# Reshaping a nanobody against a Thalassotalea ABM domain protein

The surface covered by this nanobody ran from a helical stretch of the target, across a proline-rich loop, to the neighbouring strands. The target was an ABM domain-containing protein from Thalassotalea. All structures and binding effects described here were computed, and none was measured in an experiment.

Target sequence: MIHRVNQFYAADNQAQSLKEFFQELVDYINNSEGCMGCQLLQDEQDDSHFVILEQWQTKEAHQASLNQYPADKMQAAMPLFGKPPEGDYYTLIKE

Starting nanobody: DVQLQASGGGSVQAGGSLRLSCVASQNINIYMDIGWYRQVPGSQRERVALIWKDRIHAAGSVEGRFTISRDNAKNSIYLQMNNLKPEDSAVYYCRAFGLGEYWGQGTQVTVSS

Co-folded model of the target and the binder:
């Protein structure tokens, strides 16, 4: 099992639209082969800042899910993002 | 899977120029950012330059010397490197990042004094 942590920031006045996009994205991720869980978080002090926590059986399952995500939906969402996204993989040490 | 093929590395004397190319196997419009990283042995990869929403973000160490560009019709990104210095010697990697992350194979740049 591997954890993926991604951080995103909405463009000016796009926090609600980005939140709606991520709610749909989380549904897609949760239905993907090898997904063990997915949680969408919003920063208490900055409505434009989001974190997505994902649990995958393997890195390959995560990459395969993203390769299959509809390109037209991703392209349509691009204007909603205000900063380049950040993300990396983590191993679980303790629960 | 997305494949990125980097090329254009080589040896050059200080003050010289090189142009790196990276060709993607899939449409690069689906990625949030596309860019170049470099690595010397024993160090972590460092960001050199990226394009995000038609804006360029470049490291201070290469600002004014390196220019990143893209050609969506050819699924390619380029790094024009001018006024090269010995400290620019590294393996250069292209990267596509969106909901996922993909790396190209490295291309060696060697700058002799």
């Amino acid at each position: 099992m591997i954890h993926r942590v991604n951080q995103f920031y909405a463009a000016d006045n796009q926090a609600q639209s980005l939140k709606e996009f991520f709610q749909e994205l989380v549904d897609y991720i949760n239905n993907s082969e090898g997904c063990m869980g997915c949680q969408l978080l919003q920063d208490e002090q900055d409505d434009s800042h989001f974190v997505i926590l994902e649990q995958w059986q393997t890195k390959e399952a995560h990459q395969a899910s993203l390769n299959q995500y509809p390109a037209d939906k991703m392209q349509a969402a691009m204007p909603l993002f205000g900063k380049p996204p950040e993300g990396d993989y983590y191993t679980l040490i303790k629960e | 899977d997305v494949q990125l093929q980097a090329s254009g590395g080589g040896s050059v004397q200080a003050g010289g120029s090189l142009r790196l190319s990276c060709v993607a196997s899939q449409n690069i419009n689906i990625y949030m950012d596309i860019g170049w990283y470099r690595q010397v042995p024993g160090s972590q990869r460092e960001r050199v330059a990226l394009i995000w929403k038609d804006r360029i973000h470049a490291a201070g160490s290469v600002e004014g010397r390196f220019t990143i560009s893209r050609d969506n019709a050819k699924n390619s990104i380029y790094l024009q490197m001018n006024n090269l210095k010995p400290e620019d010697s590294a393996v250069y990697y292209c990267r596509a990042f969106g909901l996922g992350e993909y790396w190209g194979q490295g291309t060696q740049v060697t700058v002799s004094s």

Numbering is sequential along each chain, with no antibody scheme. At the start, the binder's M32 lay against target M74, M78, F81 and P85, its W52 covered the target loop from F81 to P84, and its L99 met target L25, L66, Y69 and M74. Each mutant was built on, and compared with, the incumbent, the leading design at that point.

1. G100A improved predicted binding. The glycine in CDR3 had only grazed target L66, whereas alanine rested against it. The added methyl group probably filled a small gap beside this helical leucine. The mutant became the incumbent.

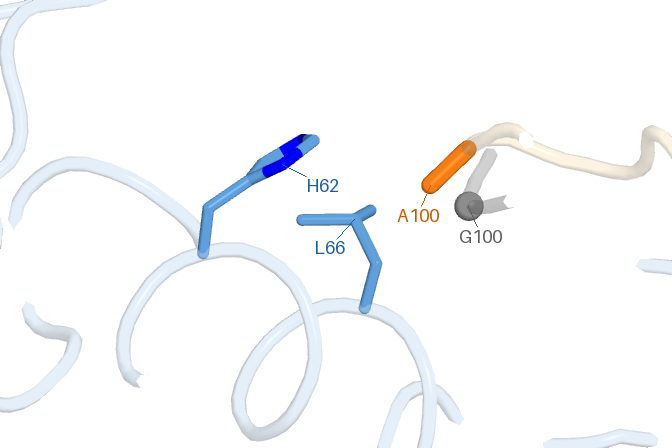
G100A beside target H62 and L66, with the old side chain in gray, the new one in orange and target residues in blue. Dashes in these pictures mark polar contacts in a single prediction; the discussion ignores those that don't recur across predictions.

2. M32Y had a strongly negative predicted effect. In the incumbent, this CDR1 methionine nestled among target F8, M74, M78, F81 and P85, while the tyrosine mutant could not be placed reliably. A flexible, nonpolar chain may suit that hydrophobic cluster better than a rigid ring.

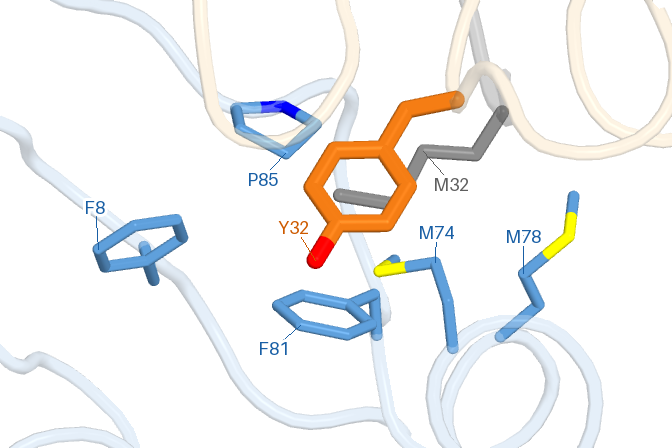
M32Y with target F8, M74, M78, F81 and P85.

3. With M32Y/F97Y, predicted binding was reduced. Y32 merely brushed target M78. In CDR3, Y97 kept the phenylalanine's contacts with target P85, E86 and G87 and added hydrogen bonds to the E86 and G87 backbone. Nearby contacts shifted, with binder L99 gaining target F8 but losing Y69. The loss was milder than with M32Y alone, so the new hydrogen bonds may have partly compensated.

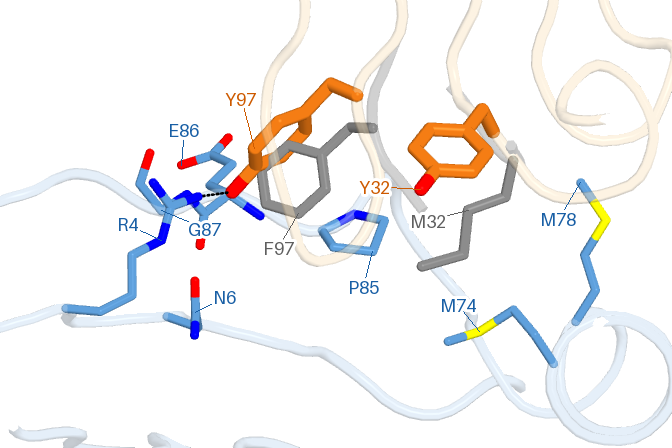
M32Y/F97Y with target residues including M74, M78, P85, E86 and G87.

4. M32W sharply reduced predicted binding. No dependable binding arrangement emerged to replace the methionine's fit between the target's helix and loop. Tryptophan is hydrophobic too, which suggested that size and shape were the difficulty.

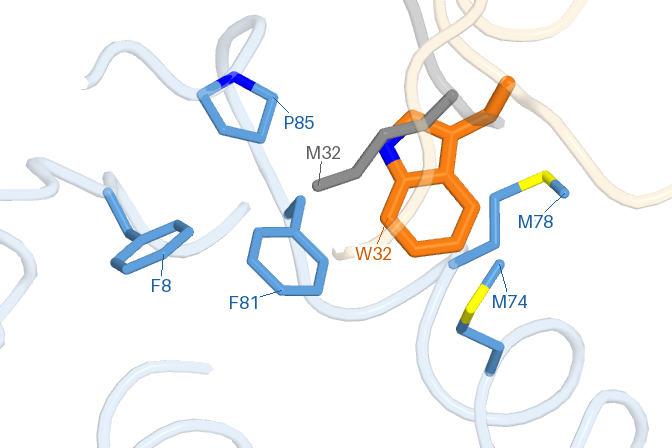
M32W with target F8, M74, M78, F81 and P85.

5. N29L/Y102R left predicted binding essentially unchanged. The CDR1 asparagine had touched target Q75, and leucine only skimmed Q75 and M78. In CDR3, arginine kept the tyrosine's contact with target N67 but not Q63, and binder M32 lost target F8. Both positions seemed tolerant, although opposing effects could have cancelled. The incumbent stayed.

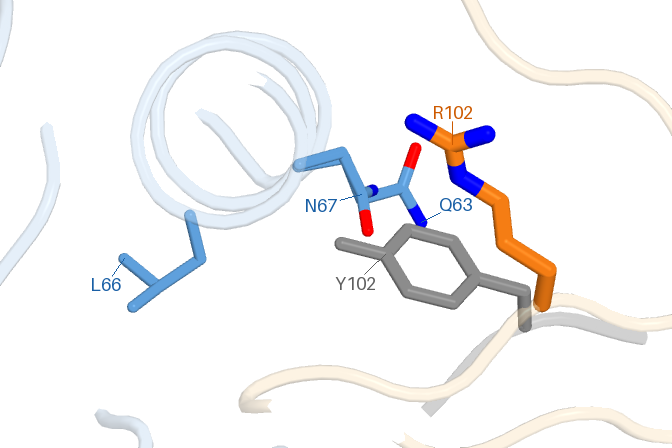
The Y102R swap with target Q63, L66 and N67.

6. For F97L/L99A, the predicted effect was strongly negative. F97 had lain along target P85 to G87, and L99 had reached into a hydrophobic pocket of target F21, L25, L66, Y69 and M74. The mutant's position on the target was uncertain. Shrinking both side chains presumably removed too much nonpolar contact.

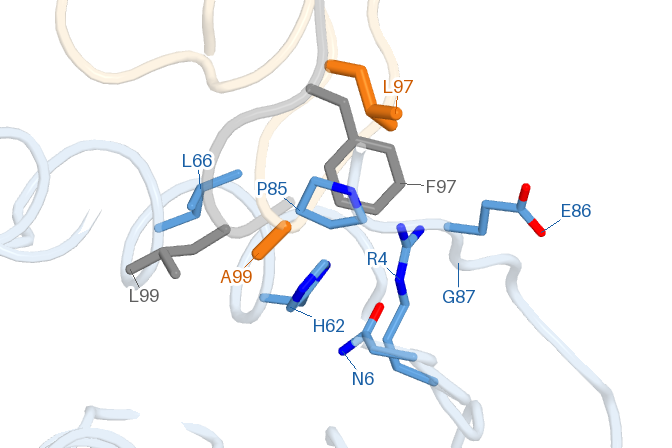
F97L/L99A with target residues including L66, P85, E86 and G87.

7. Predicted binding fell with W52Y/F97S. The CDR2 tryptophan had spanned target F81 to P85, but tyrosine covered only K83 and P84, adding a hydrogen bond to the K83 backbone. Serine at 97 scarcely reached target P85, and binder M32 lost target F8. Thinner coverage of the loop was a likely cause, though neither swap could be blamed alone.

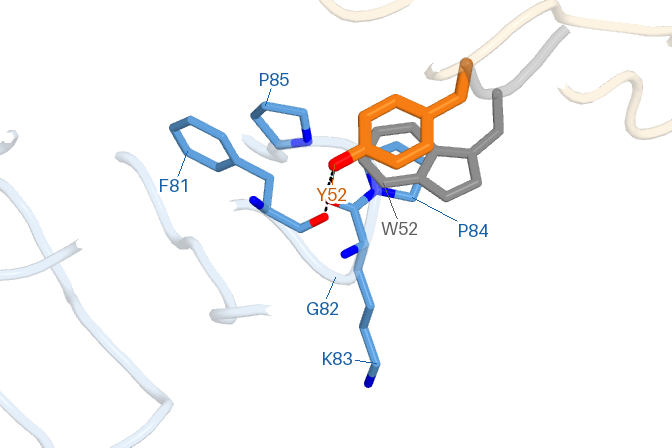
The W52Y swap along the target loop from F81 to P85.

8. K53V had a negative predicted effect. The CDR2 lysine had hydrogen-bonded to the backbone of target M78 and F81, while valine simply leaned on M78. Binder M32 and F97 also lost target F8 and G87, respectively. Lysine's amino group can reach exposed carbonyls at the end of a helix, and nonpolar contact apparently could not replace that.

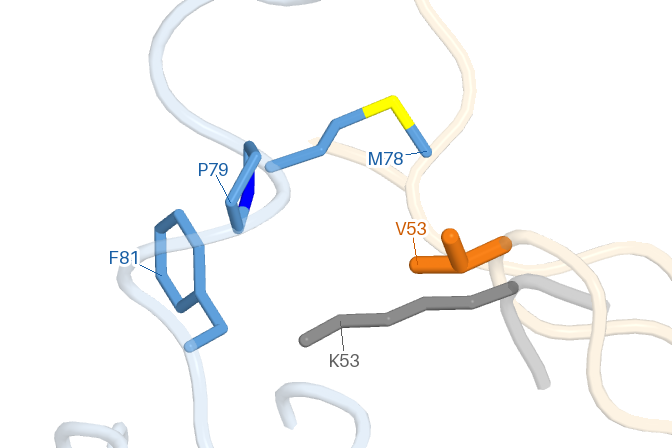
K53V with target M78, P79 and F81.

9. F97E/L99Q greatly reduced predicted binding. The complex could not be modelled with confidence. A charge now stood where phenylalanine had met target P85 and E86, and an amide where leucine had filled the pocket. Burying polar groups without partners is costly, and glutamate might also have been repelled by E86.

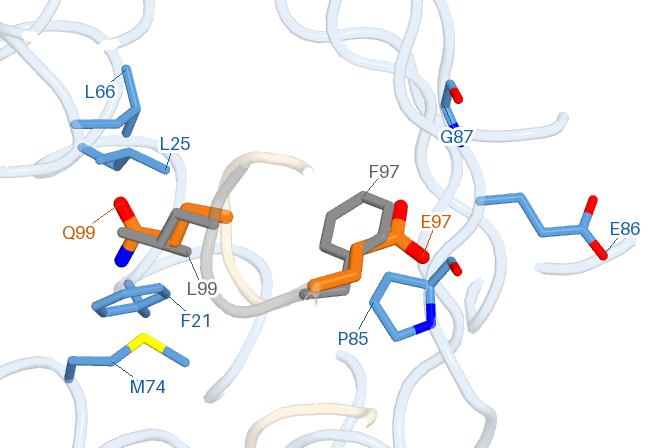
F97E/L99Q laid onto the incumbent's pose, with target residues including L25, L66, M74, P85 and E86.

10. F97W/L99Y also brought a steep drop in predicted binding. The original contacts along target P85 and around L66 and M74 gave way to an uncertain arrangement, perhaps through crowding. Smaller, more polar and larger pairs had now all fared poorly at these CDR3 positions.

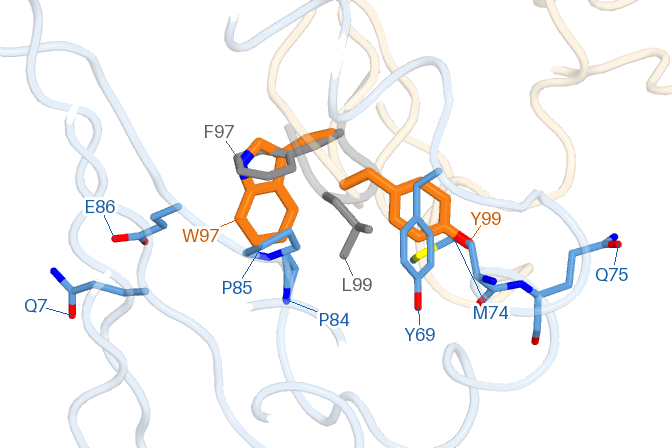
F97W/L99Y laid onto the incumbent's pose, with target residues including Y69, M74, P85 and E86.

11. The predicted effect of I30M/W52D was strongly negative. Binder I30 had touched target A71 and W52 had covered the loop, but the mutant found no reliable placement. A short, charged aspartate seemed a poor match for the loop's prolines and backbone carbonyls, although the methionine's share was unknown.

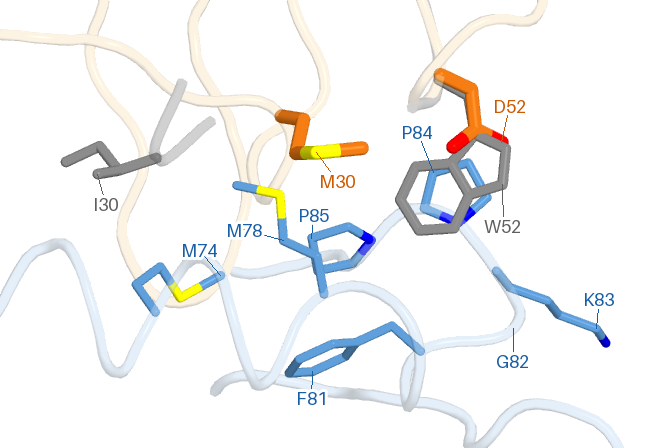
I30M/W52D laid onto the incumbent's pose, with target M74, M78 and F81 to P85.

12. R95P/G98I reduced predicted binding. Both CDR3 residues had made only glancing contact, R95 with target P85 and G98 with F8, M74 and P85, and the mutant's placement was doubtful. Those light contacts explained little. Adding proline and removing glycine may have distorted the binder's loop.

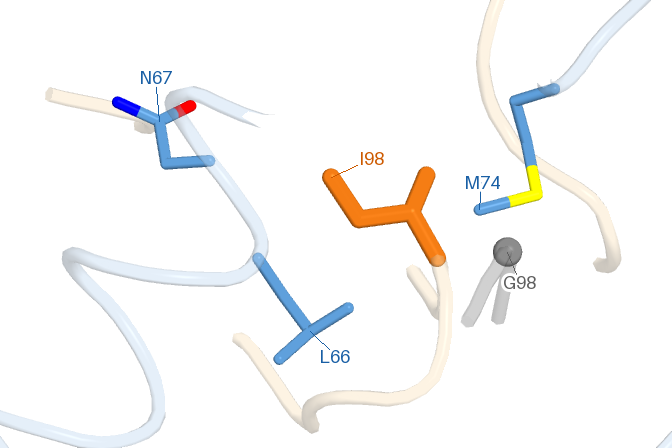
The G98I swap with target L66, N67 and M74.

13. I30R/W52F greatly improved predicted binding. Arginine kept the isoleucine's contact with target A71 and added hydrogen bonds to the backbone of N67 and Y69, a natural role for a long hydrogen-bond donor. Phenylalanine covered the same F81 to P85 stretch as tryptophan, with less bulk. Binder V2, K53 and H57 gained contact with target N67, M78 and P84, respectively, while F97 lost E86 and G87. The credit could not be divided, and both swaps joined G100A in the new incumbent.

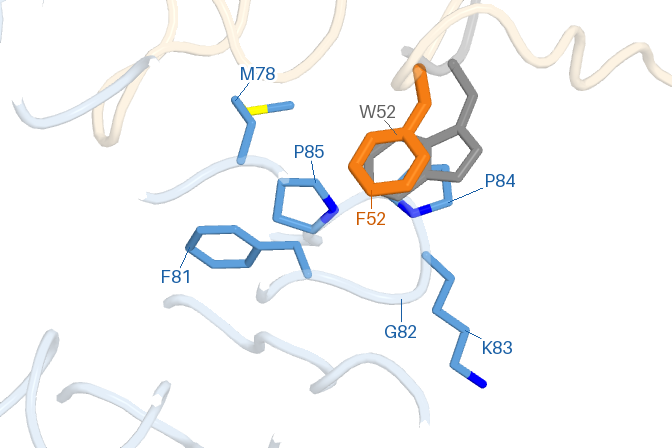
The W52F swap with target M78 and F81 to P85.

14. M32Y, made on this new background, reduced predicted binding. Tyrosine retained target M74, M78, F81 and P85 and hydrogen-bonded to the M74 backbone, but lost F8. Binder L99 also lost F8, along with a hydrogen bond from its backbone to target N6. The ring may have nudged CDR3 away from the target's strand.

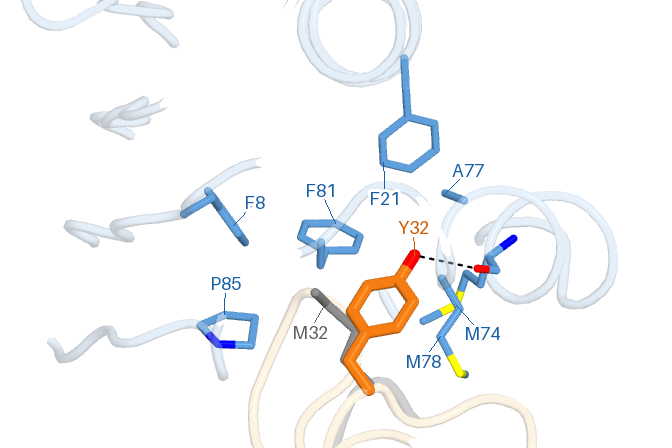
M32Y with target residues including F8, M74, M78, F81 and P85.

15. F97L on its own had a strongly negative predicted effect. Phenylalanine had bridged target F8 and P85, whereas leucine reached only P85. Binder L99 again lost its hold on target N6 and F8. The aromatic ring appeared to brace CDR3 against the strand in a way leucine could not.

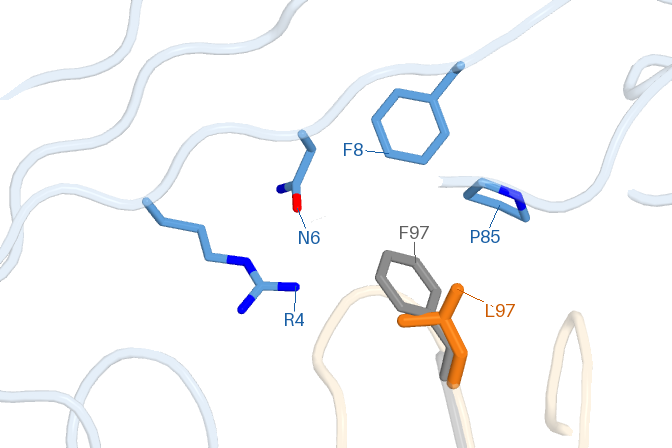
F97L with target R4, N6, F8 and P85.

16. With Q26L, predicted binding declined. The CDR1 glutamine had hydrogen-bonded to target N67, which leucine hardly reached. Binder V2 lost N67 too, and R30 lost target A71. This polar edge of the site seemed to need a hydrogen-bonding partner.

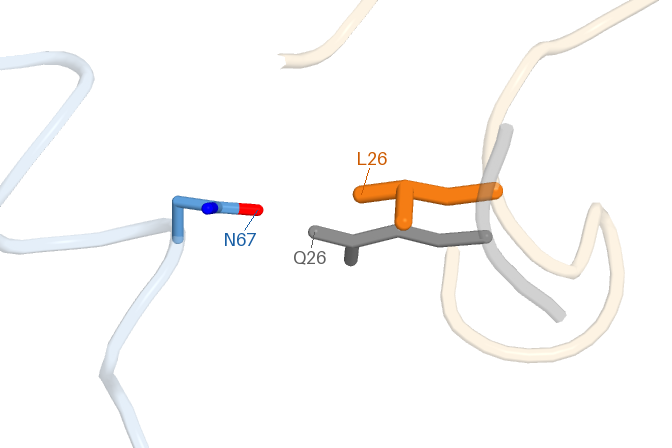
Q26L beside target N67.

17. R30H reduced predicted binding. Histidine gave up the arginine's hydrogen bonds to the target N67 and Y69 backbone and its contact with A71, and only grazed M74. Binder K53 gained a hydrogen bond to the target M78 backbone, but V2 lost N67. Histidine was probably too short to do the arginine's job.

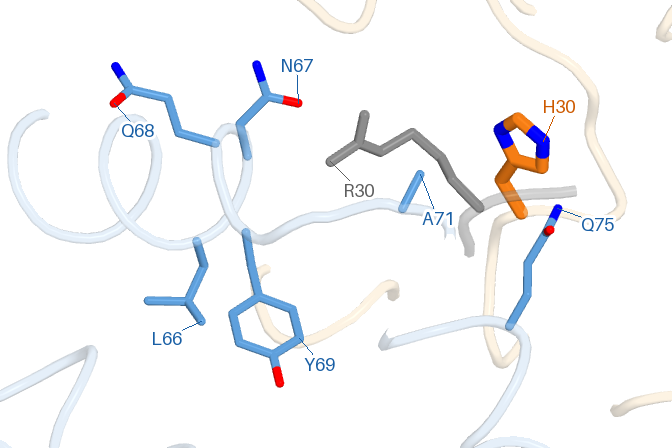
R30H with target residues including N67, Y69 and A71.

The best design overall was mutant 13, carrying I30R/W52F/G100A. Its predicted binding was greatly improved over the start, and its interface was modelled with moderate confidence.

Final nanobody: DVQLQASGGGSVQAGGSLRLSCVASQNINRYMDIGWYRQVPGSQRERVALIFKDRIHAAGSVEGRFTISRDNAKNSIYLQMNNLKPEDSAVYYCRAFGLAEYWGQGTQVTVSS

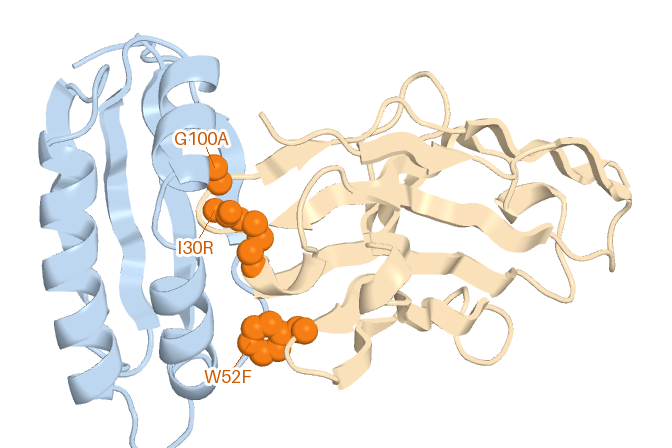
The final complex, with the target in pale blue, the binder in pale orange and side chains that differ from the start as orange spheres.

For this target, the predictions favored a closely fitted hydrophobic centre. On the binder, that meant flexible methionine at 32 against target M74, M78 and F81, and an aromatic ring at 97 across target F8 and P85. Alanine at 100 suited target L66, and phenylalanine or tryptophan at 52 covered the F81 to P85 loop. Leucine at 99 filled the pocket by target L25, L66 and Y69, though it was only ever changed together with 97.

Around that centre, they favored long hydrogen-bond donors: glutamine at 26 for target N67, arginine at 30 for the N67 and Y69 backbone, and lysine at 53 for the F81 backbone. Binder E101 also formed a salt bridge with target R4, but was never varied.

The predictions argued against aromatic rings at 32, leucine at 97, and shorter or nonpolar replacements for those donors. On the weaker evidence of paired swaps, they also disfavored acidic residues at 52 or 97, replacing leucine at 99, and restricting the CDR3 backbone at 95 and 98.